# Designing a nanobody against a DUF4286 family protein

The target is a DUF4286 family protein from Pseudomonadota: MARYVFVVHTNAVEGRDDEFNDWYSGPHLVDLRRLPGVVSARRFRIAETQVREQPSSHRYLAIYEIETDDPQGFARELRARAGTELLATSPALAADASAYLWEQIE

The starting nanobody, numbered sequentially, is: EVQLVESGGGLVQPGGSLTLSCAASGFTLSIDEMAWYRQAPGKKRELVAGILSDGDTYYMDSVKGRFTISRDNAKNSVYLQMNSLRAEDTAVYYCAAWYANSYPAMYWGQGTLVTVSS

Predicted starting complex, target first:
């Protein structure tokens, strides 16, 4: 099976980080782990220390490791569940998320 | 300011037809996917139908053959033609939209009420 990471950069709506993190680390990660091919999920907050101290456009990161022979199927299933009870969203999630699937090459 | 505005809801008899419209404005990038969701009283929101910018569509099983989703990419608008309406289709219908690769972020409209009653 080929290996990928789904890398998602997010922000919380201003002032709603606690709500955002409770949702994300709770039901959201569970729902993502149920998608076909997902073998791990990890969340990160931007660190205080950076190589170069400049503002980042996003303060939170999620990385999902995926093993699949059908990455298009992963993408279709994600879209089909989004916004339903199978993969609920949160009003604490800011609209400027950036999400891309990356293929492992080493 | 991003806005999704639904219209076309109303009261209709069983077996009747209704067309919902949703116009998107204020988006600074191309919208990749638009969809209709519905929420009946006391029920959880469910996906009804969706359409991608390339025209690929999908439907929940209970509406296949009765509902048709379409979009006008130039106007950033999505339409839901609802035929052979049943009492079970009574719900508030919500328009939703995404940029390409913006998961899990979604934009939502205010909703438009559809009542199917004899």
């Amino acid at each position: 099976m080929a290996r990928y990471v789904f890398v998602v950069h997010t922000n919380a709506v201003e002032g709603r980080d606690d709500e955002f993190n409770d949702w994300y680390s709770g039901p959201h990660l569970v729902d993502l782990r149920r998608l076909p091919g997902v073998v791990s999920a990890r969340r990160f907050r931007i660190a205080e220390t950076q190589v170069r101290e400049q503002p980042s456009s996003h303060r939170y990161l999620a990385i999902y490791e995926i093993e699949t022979d059908d990455p298009q199927g992963f993408a279709r299933e994600l879209r089909a569940r989004a916004g339903t009870e199978l993969l609920a969203t949160s009003p604490a999630l800011a609209a400027d998320a950036s999400a891309y699937l990356w293929e492992q090459i080493e | 300011e991003v806005q999704l505005v639904e219209s076309g809801g109303g009261l209709v008899q069983p077996g009747g037809s209704l067309t919902l419209s949703c116009a998107a404005s204020g988006f600074t990038l191309s919208i990749d996917e638009m969809a209709w969701y519905r929420q009946a009283p006391g029920k959880k929101r469910e996906l009804v139908a969706g359409i991608l910018s390339d025209g690929d569509t999908y439907y929940m099983d209970s509406v296949k053959g009765r509902f048709t989703i379409s979009r006008d990419n130039a106007k950033n608008s999505v339409y839901l033609q609802m035929n052979s309406l049943r009492a079970e289709d009574t719900a508030v219908y919500y328009c939703a939209a995404w940029y390409a690769n913006s998961y899990p972020a979604m934009y939502w409209g205010q909703g438009t009420l559809v009542t199917v009653s004899s």

Every structure and binding outcome here is predicted from a model of the interface rather than measured.

## The binder's CDR loops

With the starting nanobody as the template, what do E33Y in CDR1 and A105P in CDR3 do?

Result: The mutant ranks worse. Neither it nor the template can be placed reliably on the target, so no contacts explain the difference.

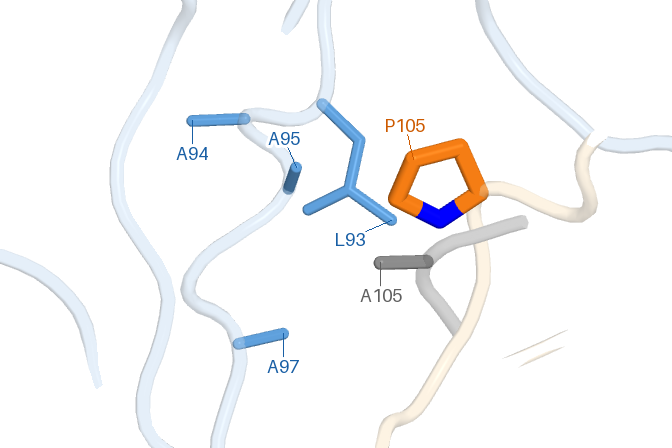
A105P near target L93, A94, A95 and A97, with the old side chain gray, the new one orange and target residues blue. Only one of the repeated predictions is pictured each time, with dashes for its possible hydrogen bonds; some don't hold up in repeat predictions, and the text doesn't count them.

What about Y58D in CDR2 with P104L in CDR3?

Result: The pair is predicted to be helpful and enters the template. A defined binding position emerges, with binder L104 brushing target H28, A82, L87, T89 and L93, while binder D58 makes no lasting contact. Leucine plausibly suits this largely nonpolar patch, though the substitutions' effects cannot be separated.

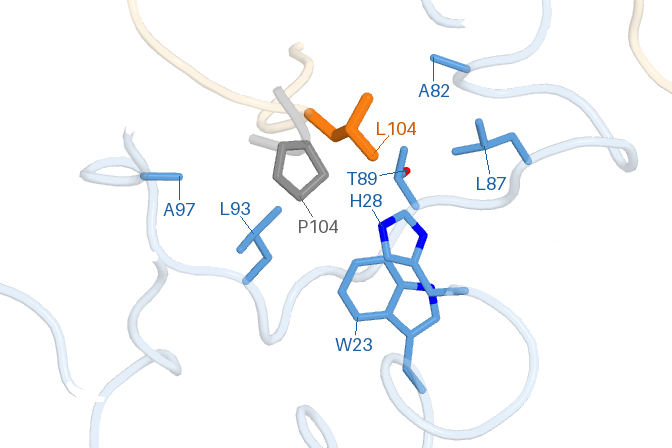
P104L with target W23, H28, A82, L87, T89 and L93.

How does N101L in CDR3 fare?

Result: It gives a poorer predicted binder and is dropped. Binder N101 grazes target A97, S98 and Y100, whereas the mutant has no dependable placement. A bulky hydrophobic side chain may fit badly here.

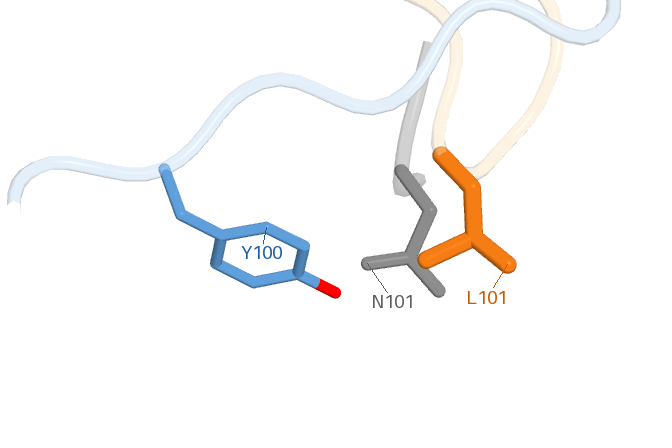
N101L beside target Y100.

What does A105P do alone on the current template?

Result: It ranks better and is kept. Binder A105 rests against target A95, but proline meets target A82, G83 and T89. Binder N101 gains a backbone-to-backbone hydrogen bond with target A99 and contact with target Y100, and binder Y103 hydrogen-bonds to target Y24, although binder M106 leaves target G83. Proline's ring restricts the backbone and may shape the loop for these contacts.

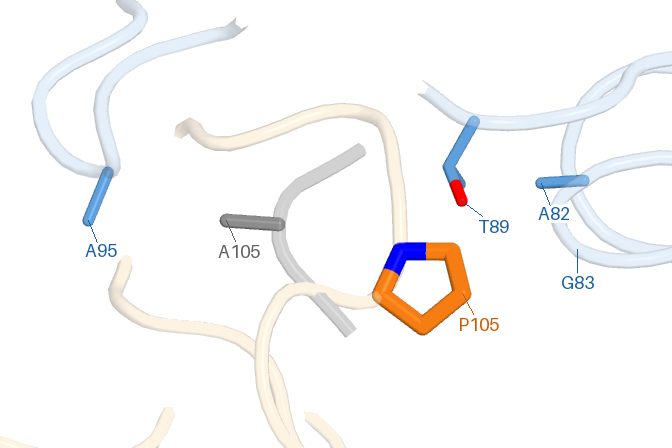
A105P with target A82, G83, T89 and A95.

What follows from W98L with P105Y?

Result: The mutant ranks far worse and is discarded. Binder W98 skims target A82 beside the proline's contact patch, and with both replaced the model finds no convincing complex. Either substitution could be responsible.

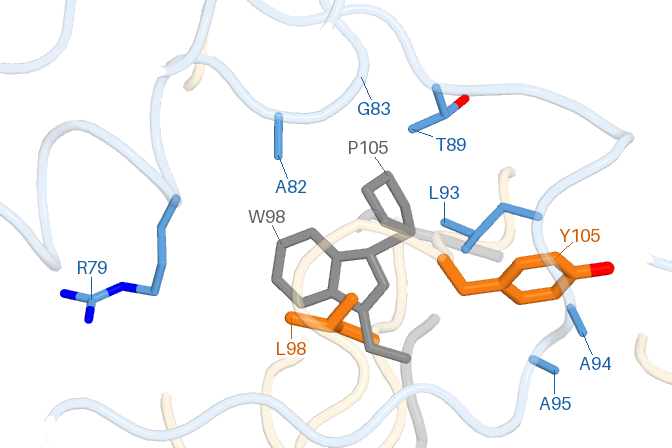
W98L and P105Y near target R79, A82, G83, T89 and A95.

## Positions along CDR2 and CDR3

How do D56E and S102I compare with the template?

Result: They are predicted to be harmful and are left out. Binder position 56 stays out of steady contact, while I102 presses on target A97 more than serine does. Binder Y103 gains target L78 but loses its hydrogen bond to target Y24, which may outweigh the added packing.

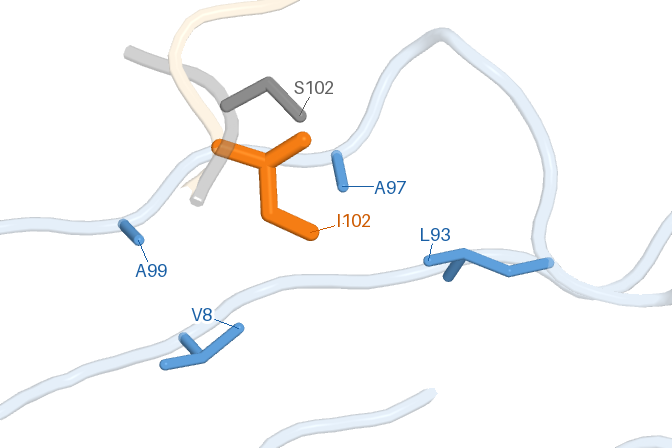
S102I with target V8, L93, A97 and A99.

What if two leucines become aromatic, through L52F and L104F?

Result: This is a poorer predicted binder, so both leucines stay. Binder position 52 still only grazes target R79, and F104 adds target A88 and L93 to leucine's contacts. However, hydrogen bonds from binder R45 to target G83 and binder Y103 to target Y24 disappear, and binder P105 leaves target T89. The larger ring at 104 may displace its neighbours.

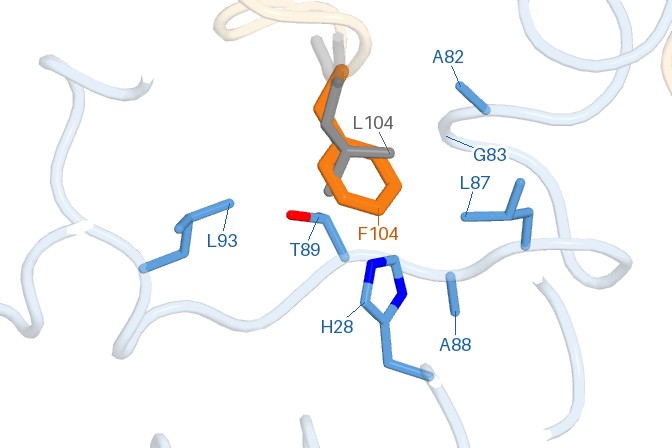
L104F among target H28, A82, L87, A88, T89 and L93.

Does removing a hydroxyl with Y107F matter?

Result: It is predicted to be harmless, with no gain, and the template keeps tyrosine. Contact with target A95 becomes lighter, suggesting that this particular contact contributes little.

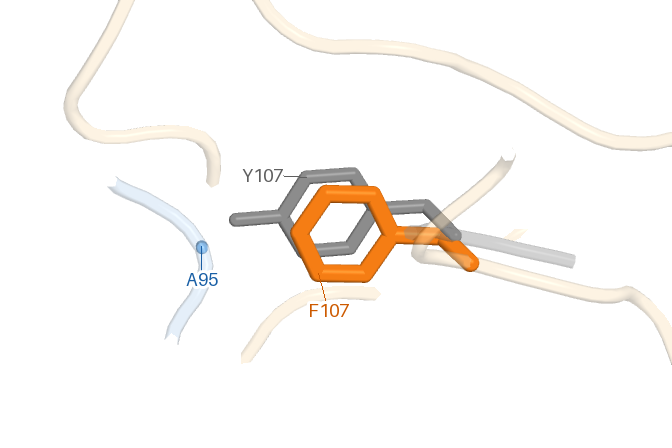
Y107F beside target A95.

What does L52W do?

Result: The ranking is about level, and leucine stays. Tryptophan lies against target R79, which leucine scarcely reaches, but the extra contact brings no evident benefit.

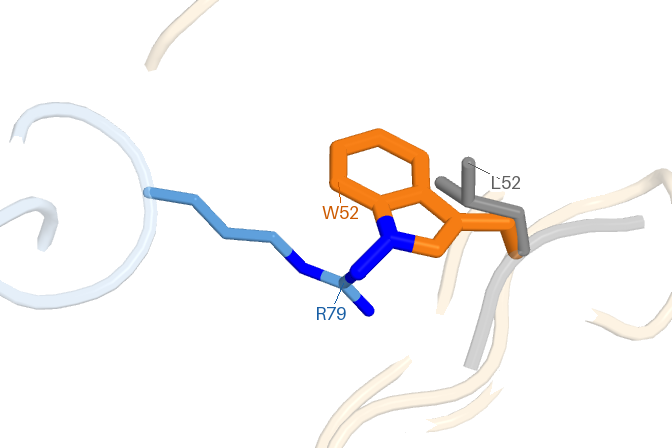
L52W beside target R79.

How does L52V fare with the reversion P105A?

Result: The mutant ranks worse and is set aside. Binder V52 remains at the fringe of target R79, while A105 shifts to target L93 and A95. Binder N101 and Y103 lose their hydrogen bonds to target A99 and Y24, and binder L104 leaves target W23. This supports the idea that proline organizes the loop.

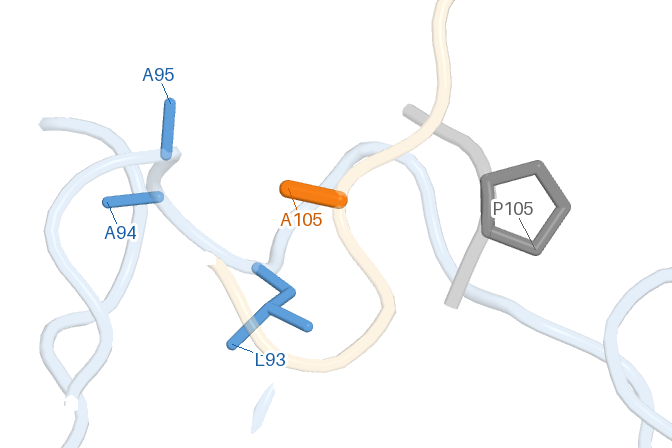
P105A near target L93, A94 and A95, with the old binder laid onto the new pose.

What about adjacent tyrosines, P105Y and M106Y?

Result: They make a far poorer predicted binder and are rejected. In the template, binder P105 sits against target A82, G83 and T89, and binder M106 against target L93 and A95. The mutant has no reliable placement, perhaps because the loop loses its restraint while gaining bulk.

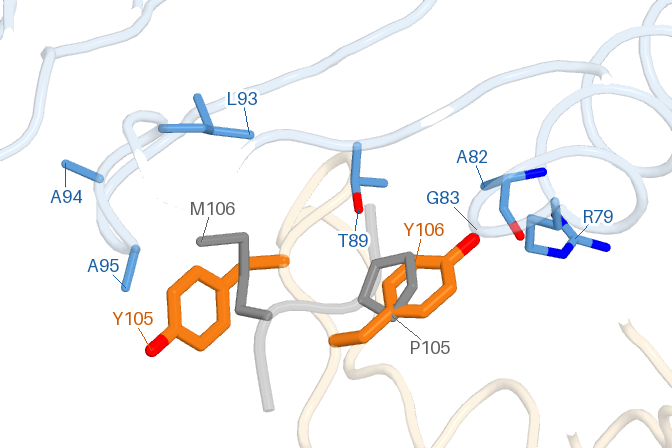
P105Y and M106Y near target A82, G83, T89, L93 and A95.

Does the polar substitution L52Q change anything?

Result: It ranks about the same, leaving the template unchanged. Glutamine, like leucine, makes only glancing contact with target R79, so polarity seems to matter little here.

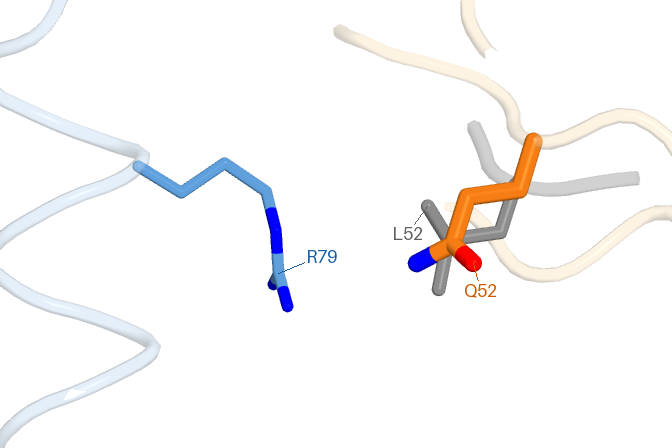
L52Q beside target R79.

## CDR1 and the middle of CDR3

What does E33Y do on its own?

Result: It is predicted to be helpful and joins the template. A salt bridge to target R79 gives way to tyrosine packing against that arginine. Binder D56 and D58 gain salt bridges to target R76, while binder N101 loses a hydrogen bond to target Y100 and binder L104 leaves target L87. The new interactions may more than repay these losses. E33Y and A105P rank worse together on the starting nanobody, so their value evidently depends on the surrounding sequence.

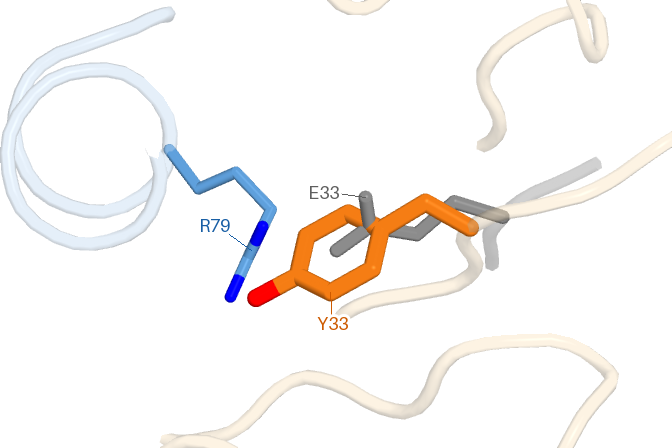
E33Y beside target R79.

How do Y99I and P105L fare?

Result: The pair ranks worse and is dropped. Binder I99 lacks tyrosine's contact with target A95, and binder L105 moves there from the proline's patch. Despite some new contacts elsewhere, the backbone bond to target A99 and binder D56's salt bridge are lost, suggesting a shifted loop.

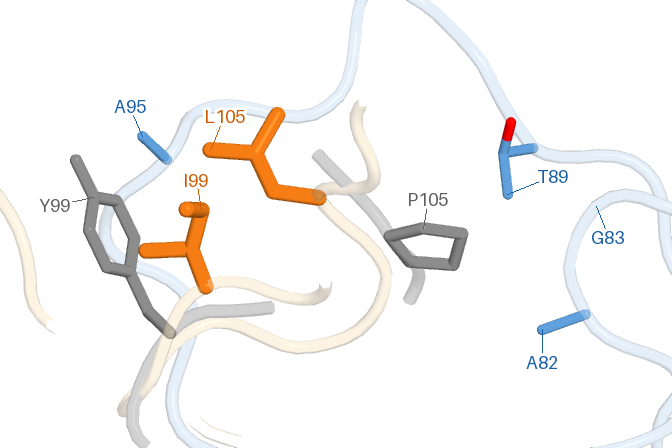
Y99I and P105L with target A82, G83, T89 and A95.

What happens with P105W alone?

Result: It is predicted to be very harmful, and proline stays. Tryptophan settles on target L93 and A95 instead of A82, G83 and T89. Binder Y103 loses its bond to target Y24, and binder L104 loses target W23 and H28. A single substitution here thus disturbs the neighbouring residues too.

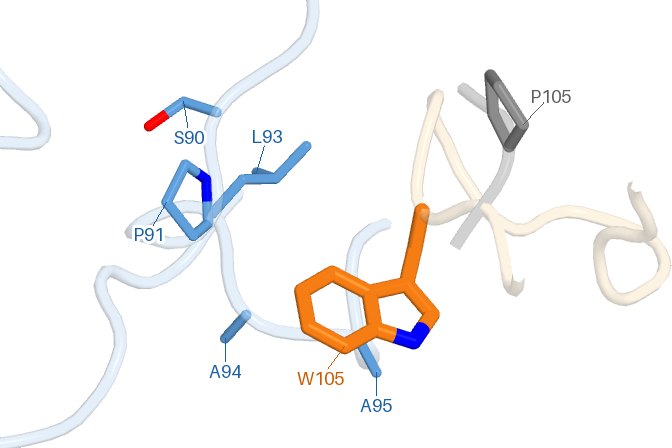
P105W near target P91, L93 and A95, with the old binder laid onto the new pose.

What does enlarging the ring with Y33W do?

Result: The mutant ranks worse, so tyrosine remains. Both rings lie against target R79, but binder L104 loses target A82 and binder M106 loses target A95. The extra bulk may alter how CDR3 sits.

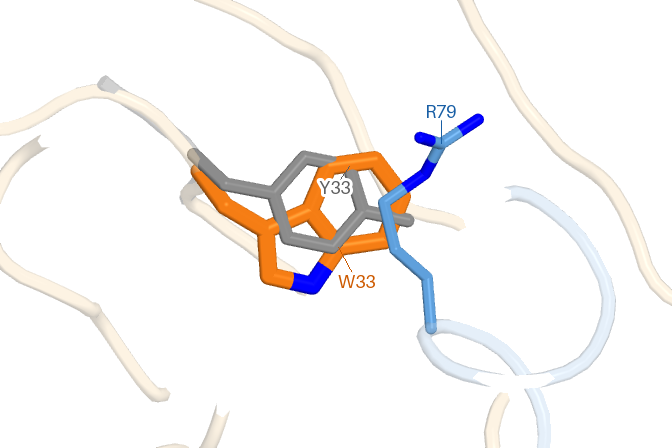
Y33W beside target R79.

What comes of L52I with Y103V?

Result: This far poorer predicted binder is discarded. Binder position 52 still just brushes target R79. Binder Y103 nestles among target F6, V8, H28 and A99 and hydrogen-bonds to target Y24 and H28, whereas valine meets only target L78. Since position 52 tolerates other substitutions, losing tyrosine's ring and hydroxyl is the likelier cause.

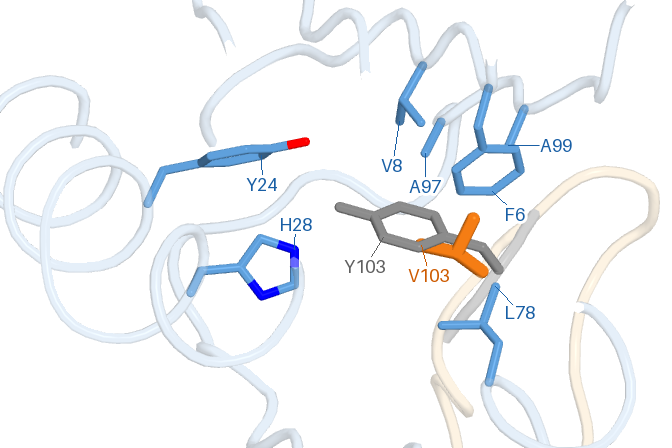
Y103V among target F6, V8, Y24, H28, L78 and A99.

How does L104Q compare?

Result: It is predicted to be roughly neutral, and the template retains leucine. Glutamine keeps target T89 and adds L93 but gives up W23, H28 and A82. The contacts do not explain why this costs so little.

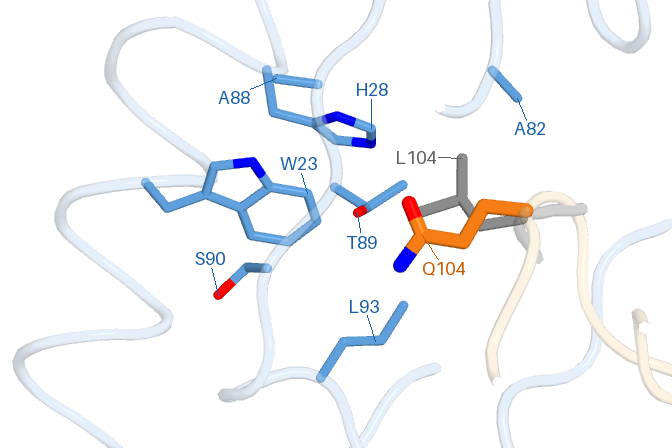
L104Q with target W23, H28, A82, T89 and L93.

What do N101G and M106K do together?

Result: The mutant ranks better and becomes the template. Binder G101 gives up packing against target Y100 but keeps the backbone bond to target A99, which needs no side chain. Binder K106 trades methionine's nonpolar contacts for hydrogen bonds to the backbone of target P91 and L93, and binder L104 gains target L87 and L93. Lysine's amino group plausibly suits exposed loop carbonyls, but neither substitution is tested alone.

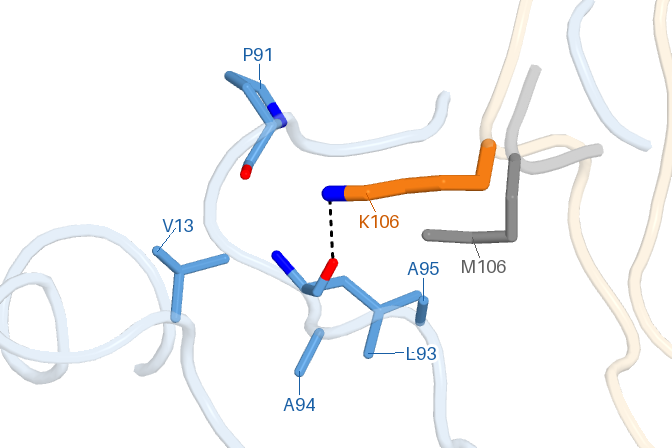
M106K with target V13, P91, L93, A94 and A95.

## The whole interface

The best design carries E33Y, Y58D, N101G, P104L, A105P and M106K. It ranks far better than the start and has a confidently modelled interface.

Its sequence is: EVQLVESGGGLVQPGGSLTLSCAASGFTLSIDYMAWYRQAPGKKRELVAGILSDGDTDYMDSVKGRFTISRDNAKNSVYLQMNSLRAEDTAVYYCAAWYAGSYLPKYWGQGTLVTVSS

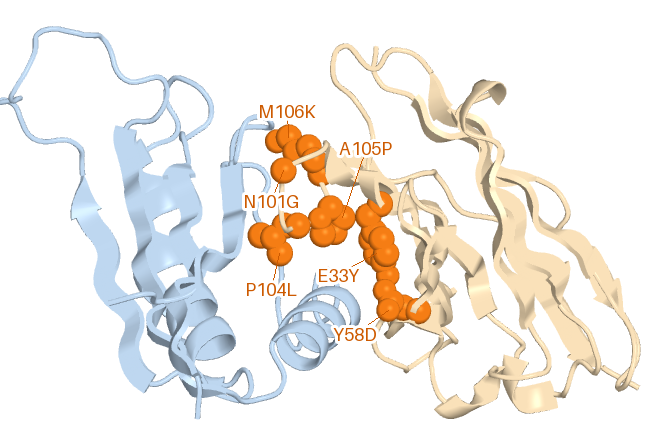
The final complex, with the target pale blue, the binder pale orange and side chains that differ from the start as orange spheres.

The predictions favor an interface carried by CDR3. At binder position 103, they favor a tyrosine that packs near target F6 and V8 and hydrogen-bonds to target Y24 and H28. At 105, they favor proline against target A82, G83 and T89. Between them, leucine covers the patch around target W23 and L87, though glutamine ranks similarly. Binder G101 and K106 are favored as a pair, both bonding to the target's backbone.

Around this core, target R79 takes an aromatic partner in binder Y33 and, in the final model, an acidic one in binder D58. From the binder's framework, Y37 and R45 bond to the backbone of target A82 and G83, and K44 pairs with target E85. Binder positions 52 and 107 tolerate the single substitutions tried.

The predictions argue against replacing binder Y103 or P105, against leucine at 101 and against tryptophan at 33. Less certainly, since each comes with a second substitution, they disfavor isoleucine at 102 and phenylalanine at 104. Added packing appears to be a poor trade when it costs the loop its hydrogen bond to target Y24 or A99.